Q: The target is a DinB-like domain-containing protein from Ktedonobacterales: MTEQKSKVELLEMRRGLYTYFDALIAGLSEQQIQMPGVNGDWSVKDHIAHLTFWERLNLLEILKAIEQGTSWTDPGLESTEEVRDKTNQQVYLQNKDRSLADVLSEFQATHQQVMEYLEKLSEEELKTPYAWLGGYTIITWLSEPNGHYQEHEQYIRDWLAR

The starting minibinder is: SRREKRRRKIRGLIRLLAFLKEYGSDQNNEEFVEVFLEIVAEVLKEIEELGDDELMDELLEVIEQ

This is the structural model for those sequences.
């Protein structure tokens, strides 16, 4: 697993993740998606908005930086838990009154933008370790188990199993 | 160095604040503003502990726009 996946394998893996989430959401009614209590006060819609925000702040900006030959600055939220928690609260507050249609549209647009960048970047660019990314390549960054999407999937599935 | 790593982290936090401000500009309410200012206070605390006037200027520019 430390040997890097090919670009084709990365694209298949990431596309599969997005397709899987689309299917998970498509199996829910609009009432279910908006019902609070999936994780504390959060509904499925809130989890979707949360995933969208962090992917746009981090992954999408990382990919843009590689394409532009610039760098990305990690806010280091692992060591700044208070800021992380308050940011999550901010995102929740910003999205709780947004329409479901807008939240879903932004989620899917973000996935499309990520796939467009991954397809555009060369095999070499995807396999290059970047110092500003903690020495990770894009392939290793996206290949780690227990990823952010899997974490929020688990909250949704646990809720559905109740 | 340790100081340089802290400076990079703080610049990442300032980028986060700029992103949050842009993202939420159309949905302001008092609760949103209150939470945002709590985040600013935490970032300010990090800058003050480092004692870096340049980072302070960068933060102020983001929050005043």
């Amino acid at each position: 697993m430390t040997e890097q996946k090919s670009k084709v394998e990365l694209l298949e893996m990431r596309r599969g993740l997005y397709t899987y989430f689309d299917a998970l959401i498509a199996g829910l009614s609009e009432q279910q998606i908006q019902m609070p209590g999936v994780n504390g006060d959060w509904s499925v819609k809130d989890h979707i908005a949360h995933l969208t925000f962090w992917e746009r702040l981090n992954l999408l900006e990382i990919l843009k930086a590689i394409e532009q030959g610039t760098s990305w600055t990690d806010p280091g939220l692992e060591s700044t838990e208070e800021v992380r928690d308050k940011t999550n609260q901010q995102v929740y507050l910003q999205n709780k009154d947004r329409s479901l249609a807008d939240v879903l549209s932004e989620f899917q647009a973000t996935h499309q933008q990520v796939m467009e960048y991954l397809e555009k970047l060369s095999e070499e660019e995807l396999k290059t370790p970047y110092a500003w990314l903690g020495g990770y390549t894009i392939i290793t960054w996206l290949s780690e188990p227990n990823g952010h999407y899997q974490e929020h999937e688990q909250y949704i599935r646990d809720w559905l199993a109740r | 160095s340790r100081r340089e790593k802290r400076r990079r982290k703080i610049r990442g936090l300032i980028r986060l604040l700029a992103f949050l401000k842009e993202y939420g500009s159309d949905q302001n309410n008092e609760e949103f503003v209150e939470v945002f200012l709590e985040i600013v206070a935490e970032v300010l605390k990090e800058i003050e502990e480092l004692g870096d006037d340049e980072l302070m200027d960068e933060l102020l520019e983001v929050i005043e726009q």

A: Every structure and every effect on binding here is computed, not measured.

Q: Binder Q27, in a loop, hydrogen-bonds to the backbone of target Q94. Would the Q27Y variant be a stronger or weaker candidate?

A: Weaker, the prediction says. Tyrosine finds no steady contact, probably because its bulky ring cannot take over the amide's bond.

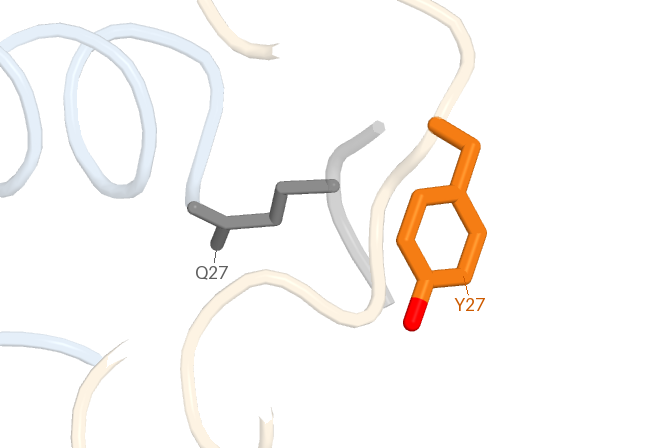
Q27Y, with the old binder laid onto the new pose and no target residue near enough to draw; close-ups show old side chains gray, new ones orange and target residues blue. Dashes in these pictures mark polar contacts in a single prediction; a bond that most other predictions lack is treated as absent in the text.

Q: In the binder's first helix, F19 rests against target F53 and L57; in the second, E38 forms a salt bridge with target K86. How would F19Y/E38A change engagement?

A: It greatly weakens predicted engagement. Tyrosine keeps the old contacts and adds target E61, but alanine cannot pair with K86. The lost bridge is a plausible cause, though neither substitution is isolated.

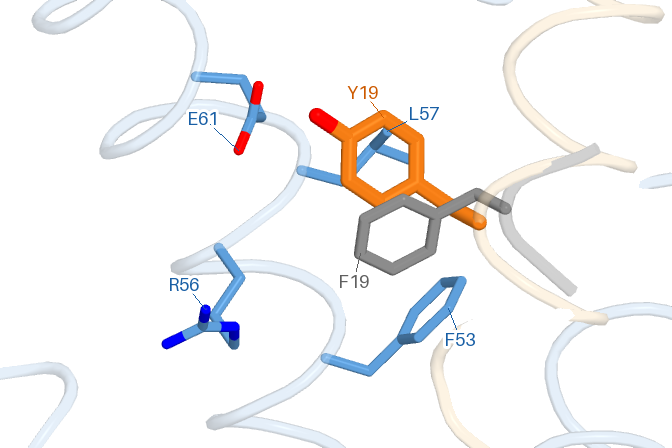
F19Y beside target F53, R56, L57 and E61.

Q: In the first helix, L13 grazes target P75, L77 and V83, while R15 touches target L57 and W72 and bonds to the L57 and T73 backbones. True or false: L13I/R15F binds less well than the incumbent, the best design so far.

A: True, far less well in the prediction. Isoleucine meets target V83 and phenylalanine lies against L57, T73 and P75. The ring offers no hydrogen bonds, which may be the larger cost.

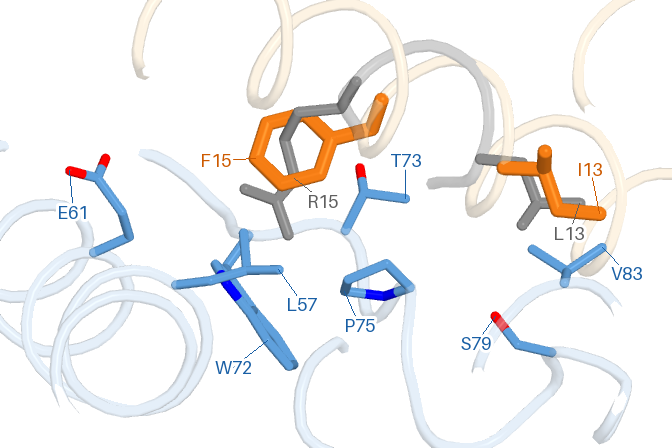
L13I/R15F near target L57, T73, P75 and V83.

Q: In the second helix, F36 has a backbone-mediated hydrogen bond with target Q90, and I39 touches target K86. Should F36Y/I39S bind worse?

A: Yes, it is expected to. Tyrosine only brushes Q90, and serine bonds to Q90 but leaves K86. That bond may not repay the loss of isoleucine's hydrophobic surface.

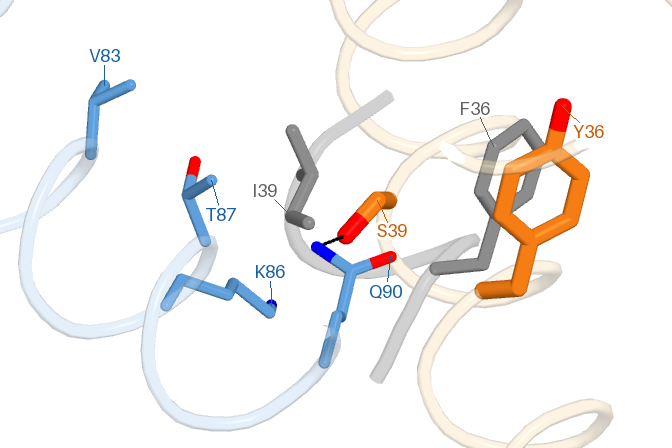
F36Y/I39S near target K86 and Q90.

Q: Would Q27N, at the loop residue bonded to the backbone of target Q94, make the binder worse or better?

A: Better, as modelled, and it becomes the incumbent. Asparagine still bonds to Q94, and binder Y23 gains contacts with target V91 and Q94, though some others fade. A shorter amide may let this region settle more favorably.

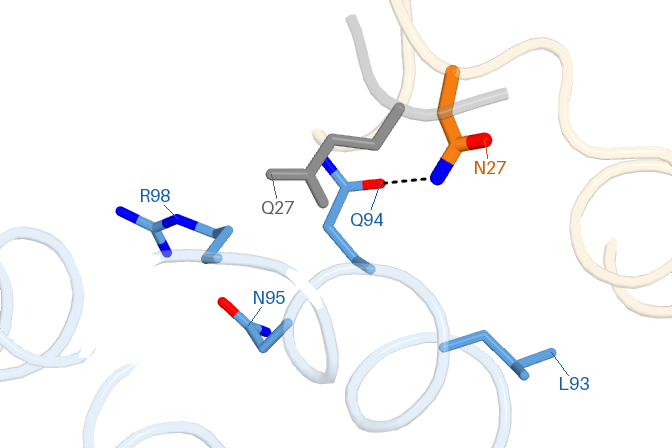
Q27N near target L93, Q94 and N95.

Q: Binder R15 now touches target T73, and first-helix L20 sits against target F53 and T87. Does R15H/L20W gain or lose affinity?

A: It loses much predicted affinity. Histidine touches target W72 and bonds to the T73 backbone, and tryptophan adds Q90, but binder Y23 leaves target V91 and Q94. The large ring may displace its neighbor, or arginine's reach may be missed.

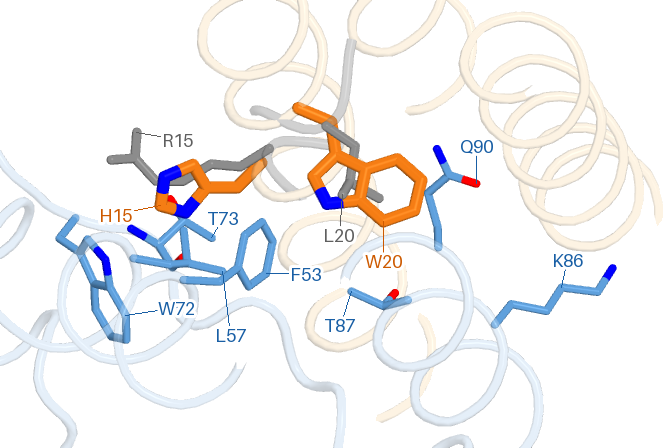
R15H/L20W near target F53, W72, T73, T87 and Q90.

Q: Binder L13 contacts target S79 and V83, and F19 contacts target F53, R56 and L57. Is L13S/F19Y a stronger or weaker candidate?

A: Stronger by prediction, and both substitutions carry forward. Serine keeps its neighbors and bonds to the backbone of target T80, so a small hydroxyl seems to suit this polar loop. Tyrosine trades target R56 for W72. Credit cannot be divided, but E38A now looks the likelier culprit in the earlier F19Y pair.

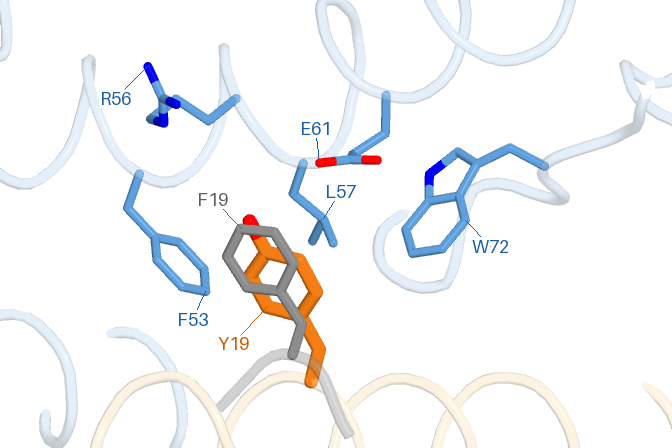
F19Y among target F53, L57 and W72.

Q: In the first helix, R8 skims target E78, while Y23 lies against target F53, V91 and Q94 and bonds to N95. What does R8K/Y23L do to engagement?

A: Modelled engagement falls sharply. Lysine touches E78, and leucine retains F53 and Q94 but loses V91 and N95. Tyrosine's long ring and hydroxyl are probably what is missed.

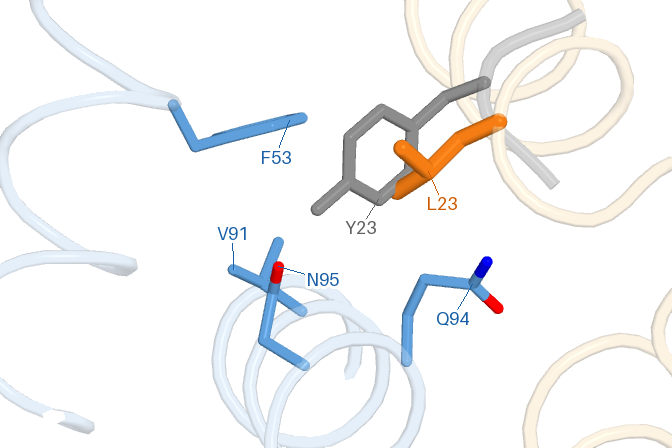
Y23L near target F53, V91, Q94 and N95.

Q: First-helix G24 makes only glancing contact with target Q94. True or false: G24T binds less well than the incumbent.

A: True, as computed. Threonine's contact is equally faint, so the interface offers no explanation. Glycine may allow a backbone turn that a branched residue resists.

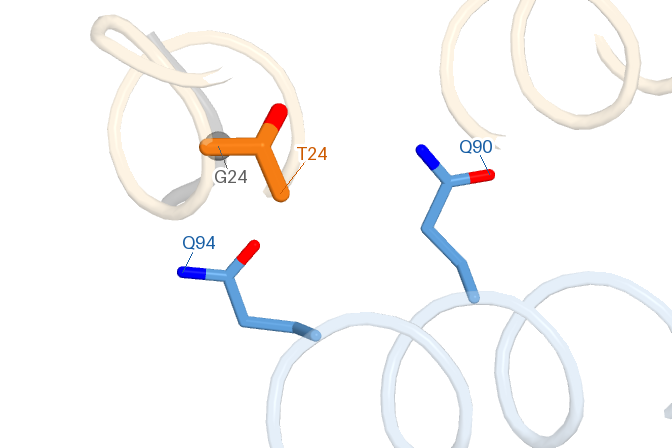
G24T near target Q90 and Q94.

Q: Second-helix V35 nestles against target Q89, Q90 and L93. Should V35Q bind worse?

A: Yes, much worse in the model. Glutamine meets the same residues, but binder F32 loses target L93 and binder E38 loses its packing against target K86. A longer, polar side chain probably fits less snugly than valine.

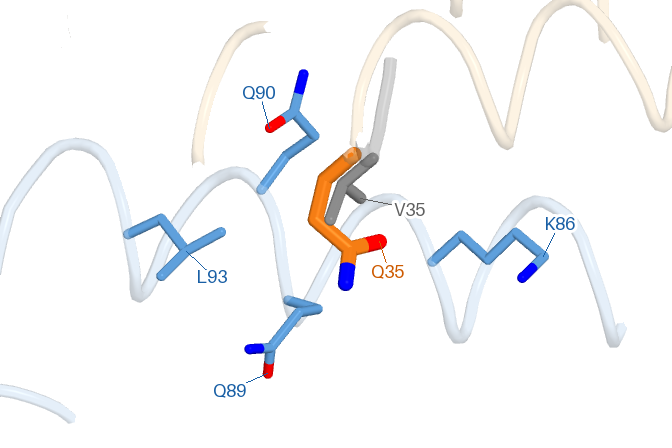
V35Q against target Q89, Q90 and L93.

Q: Binder L20 rests on target F53 and T87, and second-helix E31 on target L93. Would L20Y/E31Q be worse or better?

A: Far worse by prediction, and the binder cannot be placed reliably. Both variants with an aromatic at 20 fare badly, which suggests limited room, though neither isolates it.

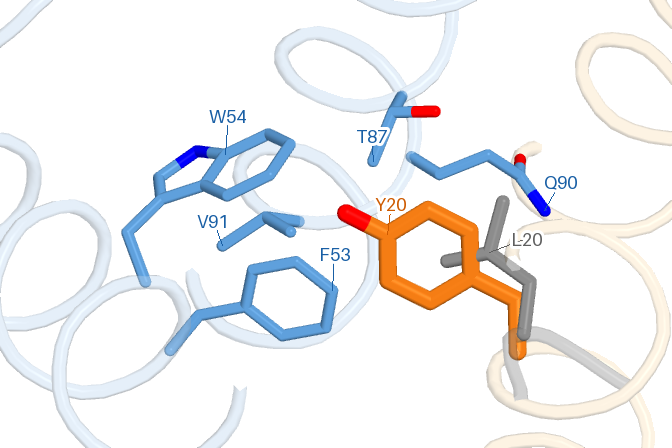
L20Y near target F53, W54 and T87, with the variant laid onto the earlier design's pose.

Q: In the second helix, F32 touches target Q90, L93 and Q94, while E46 has no steady partner. Does F32V/E46Q gain or lose affinity?

A: It gains predicted affinity and becomes the incumbent. Valine keeps L93 and Q94, glutamine touches and bonds to target T80, and binder S13 adds a bond to T80 too. A neutral amide may suit the acidic surroundings of target E78 and E82, though valine could also contribute.

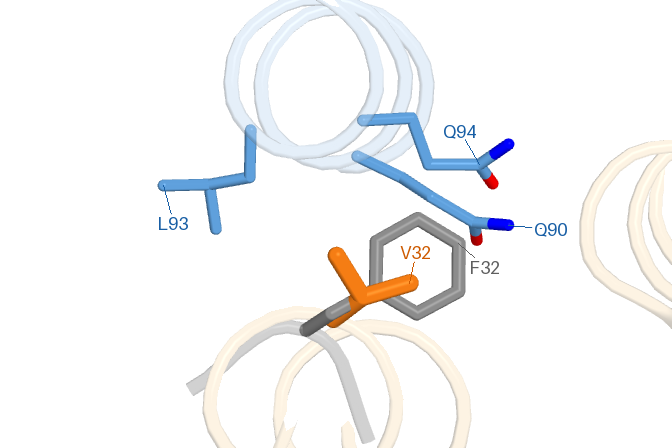
F32V beside target Q90, L93 and Q94.

Q: Binder Y19 contacts target F53, L57 and W72, and F36 contacts target Q90. Is Y19I/F36S stronger or weaker?

A: Neither; it is predicted to be about equivalent, and the incumbent stays. Isoleucine keeps L57 and W72, while serine hardly reaches Q90. Neither position appears to require a ring.

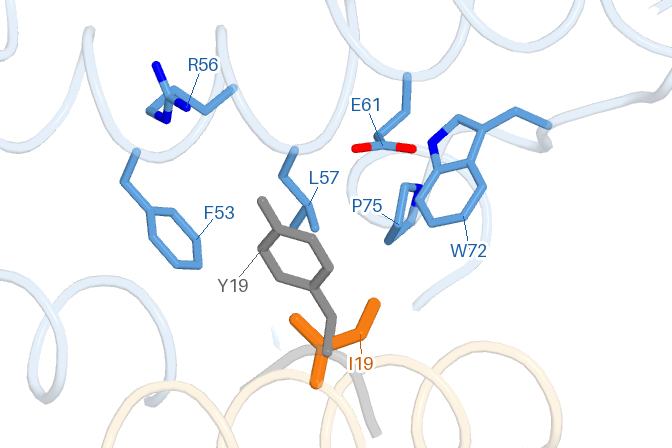
Y19I near target F53, L57 and W72.

Q: Binder Y23 touches target F53, V91 and Q94 and bonds with Q94 and N95; E31 touches target L93. How would Y23R/E31D change engagement?

A: It weakens computed engagement greatly. Aspartate keeps L93, but arginine gives up tyrosine's contacts and sits near target R56. Lost packing and repulsion between positive charges are likely reasons.

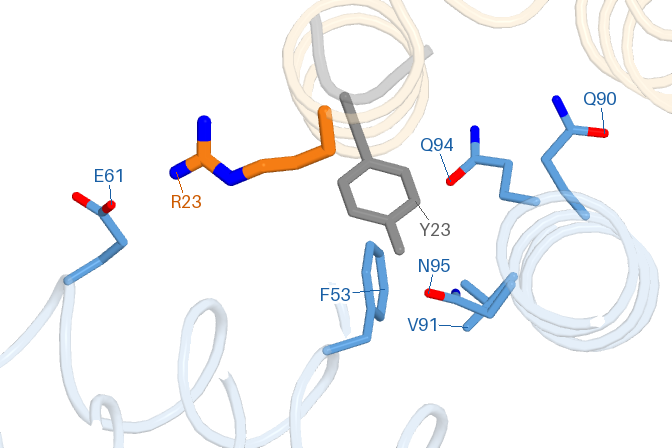
Y23R near target F53, V91, Q94 and N95.

Q: Binder V35 lies against target Q89, Q90 and L93, and I39 against target K86. True or false: V35S/I39W binds less well.

A: True, according to the prediction. Serine swaps its packing for a bond to Q90, tryptophan touches target K86 and T87, and binder S13 loses its bonds to target T80. Poorer nonpolar fit at 35 or excess bulk at 39 could be responsible.

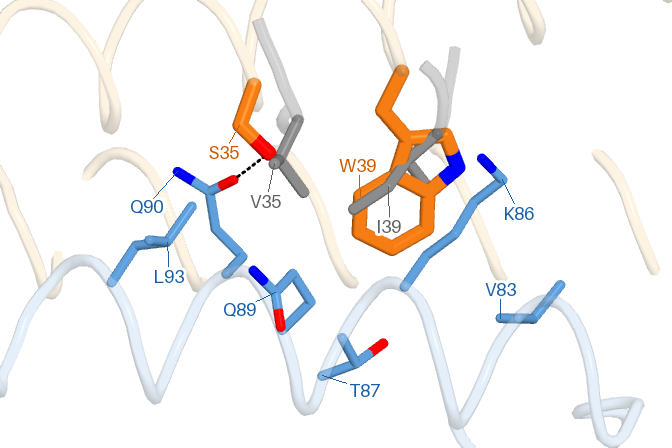
V35S/I39W near target K86, T87, Q89, Q90 and L93.

Q: Second-helix E42 touches target E82, putting like charges together. Should E42R bind worse?

A: Yes, far worse as modelled, with no trustworthy placement of the binder. The old contacts do not explain this. Perhaps arginine is repelled by nearby target K86.

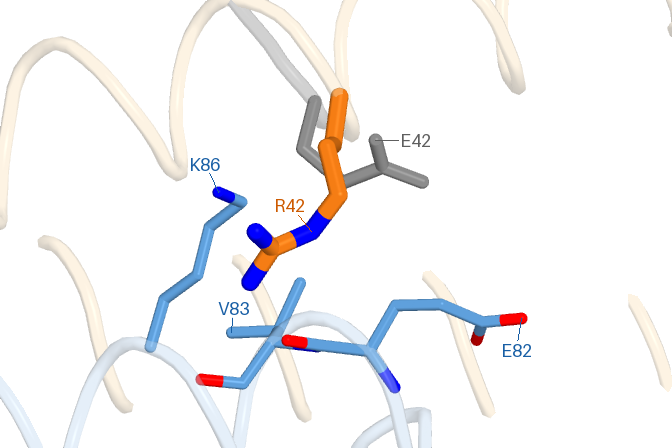
E42R near target E82, V83 and K86, with the variant laid onto the earlier design's pose.

Q: Binder R15 now lies along target T73 and P75 and forms a salt bridge with E78. Would R15L be worse or better?

A: Much worse in the prediction, which settles on no dependable binding arrangement. This substitution stands alone, so arginine itself seems important, probably for its combination of reach and polar bonding.

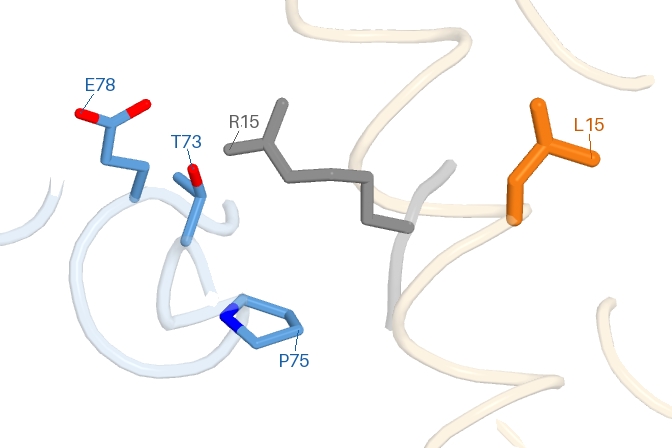
R15L near target T73, P75 and E78, with the variant laid onto the earlier design's pose.

Q: Next to that arginine, binder L16 contacts target W54, P75 and T87. Does R15K/L16V gain or lose affinity?

A: Predicted affinity drops steeply. Lysine touches target W72 and P75 without bridging to E78, and valine meets V83 and T87 but leaves W54 and P75. Positive charge alone may not suffice at 15, or valine may be too short.

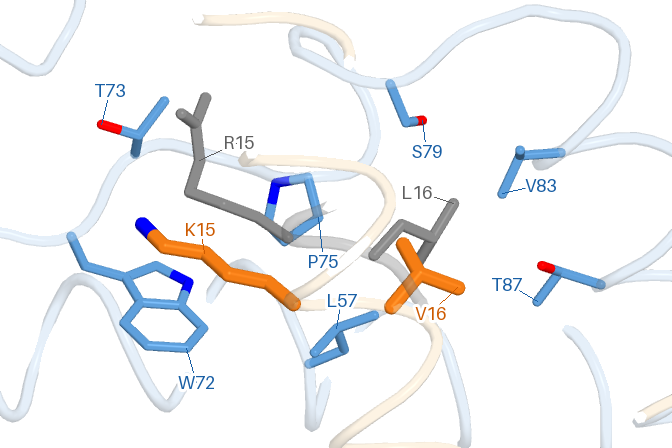
R15K/L16V near target W72, P75, V83 and T87.

Q: Binder R8 skims target E78, and F36 rests on target Q90. Is R8I/F36Y stronger or weaker?

A: Neither; the prediction is about level, so the incumbent stays. Isoleucine touches E78 and tyrosine keeps Q90. Both positions seem tolerant, which points to Y23L and I39S as the costly halves of the earlier pairs.

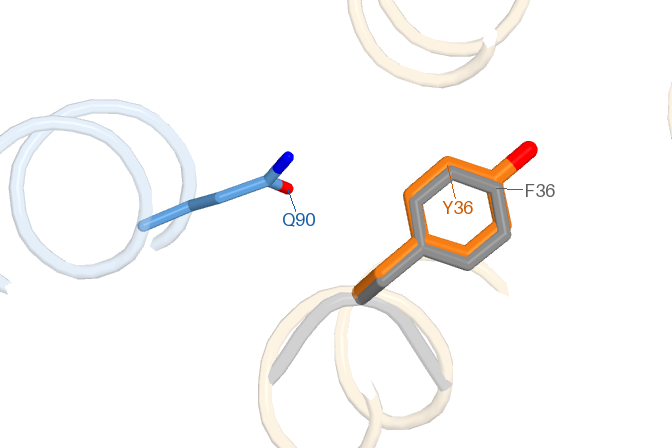
F36Y beside target Q90.

Q: Which design is best overall?

A: The one carrying L13S/F19Y/Q27N/F32V/E46Q, predicted with a confident interface to bind far better than the start: SRREKRRRKIRGSIRLLAYLKEYGSDNNNEEVVEVFLEIVAEVLKQIEELGDDELMDELLEVIEQ

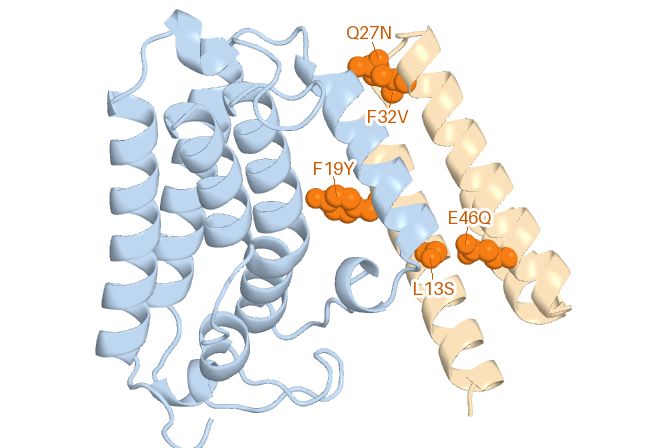
The final complex, with the target pale blue, the binder pale orange and side chains that differ from the start as orange spheres.

Q: What does this target want from a binder?

A: On the binder's first helix, the predictions favor arginine at 15, reaching target E78; leucines at 16 and 20, covering target W54, F53 and T87; and tyrosine at 23, spanning target F53, V91, Q94 and N95. On the second, they favor compact hydrophobic V35 against target Q89, Q90 and L93, with I39 and acidic E38 against target K86. Neutral polar S13 and Q46 suit target T80, and asparagine suits the binder's loop at 27. Positions 8, 19, 32 and 36 appear more forgiving.

The predictions disfavor replacing binder R15, polar residues at 35, aromatics at 20 or 27, threonine at 24 and arginine at 23 or 42. The evidence is firmest for positions 15, 24, 27, 35 and 42, where substitutions appear alone; the rest is inferred from pairs.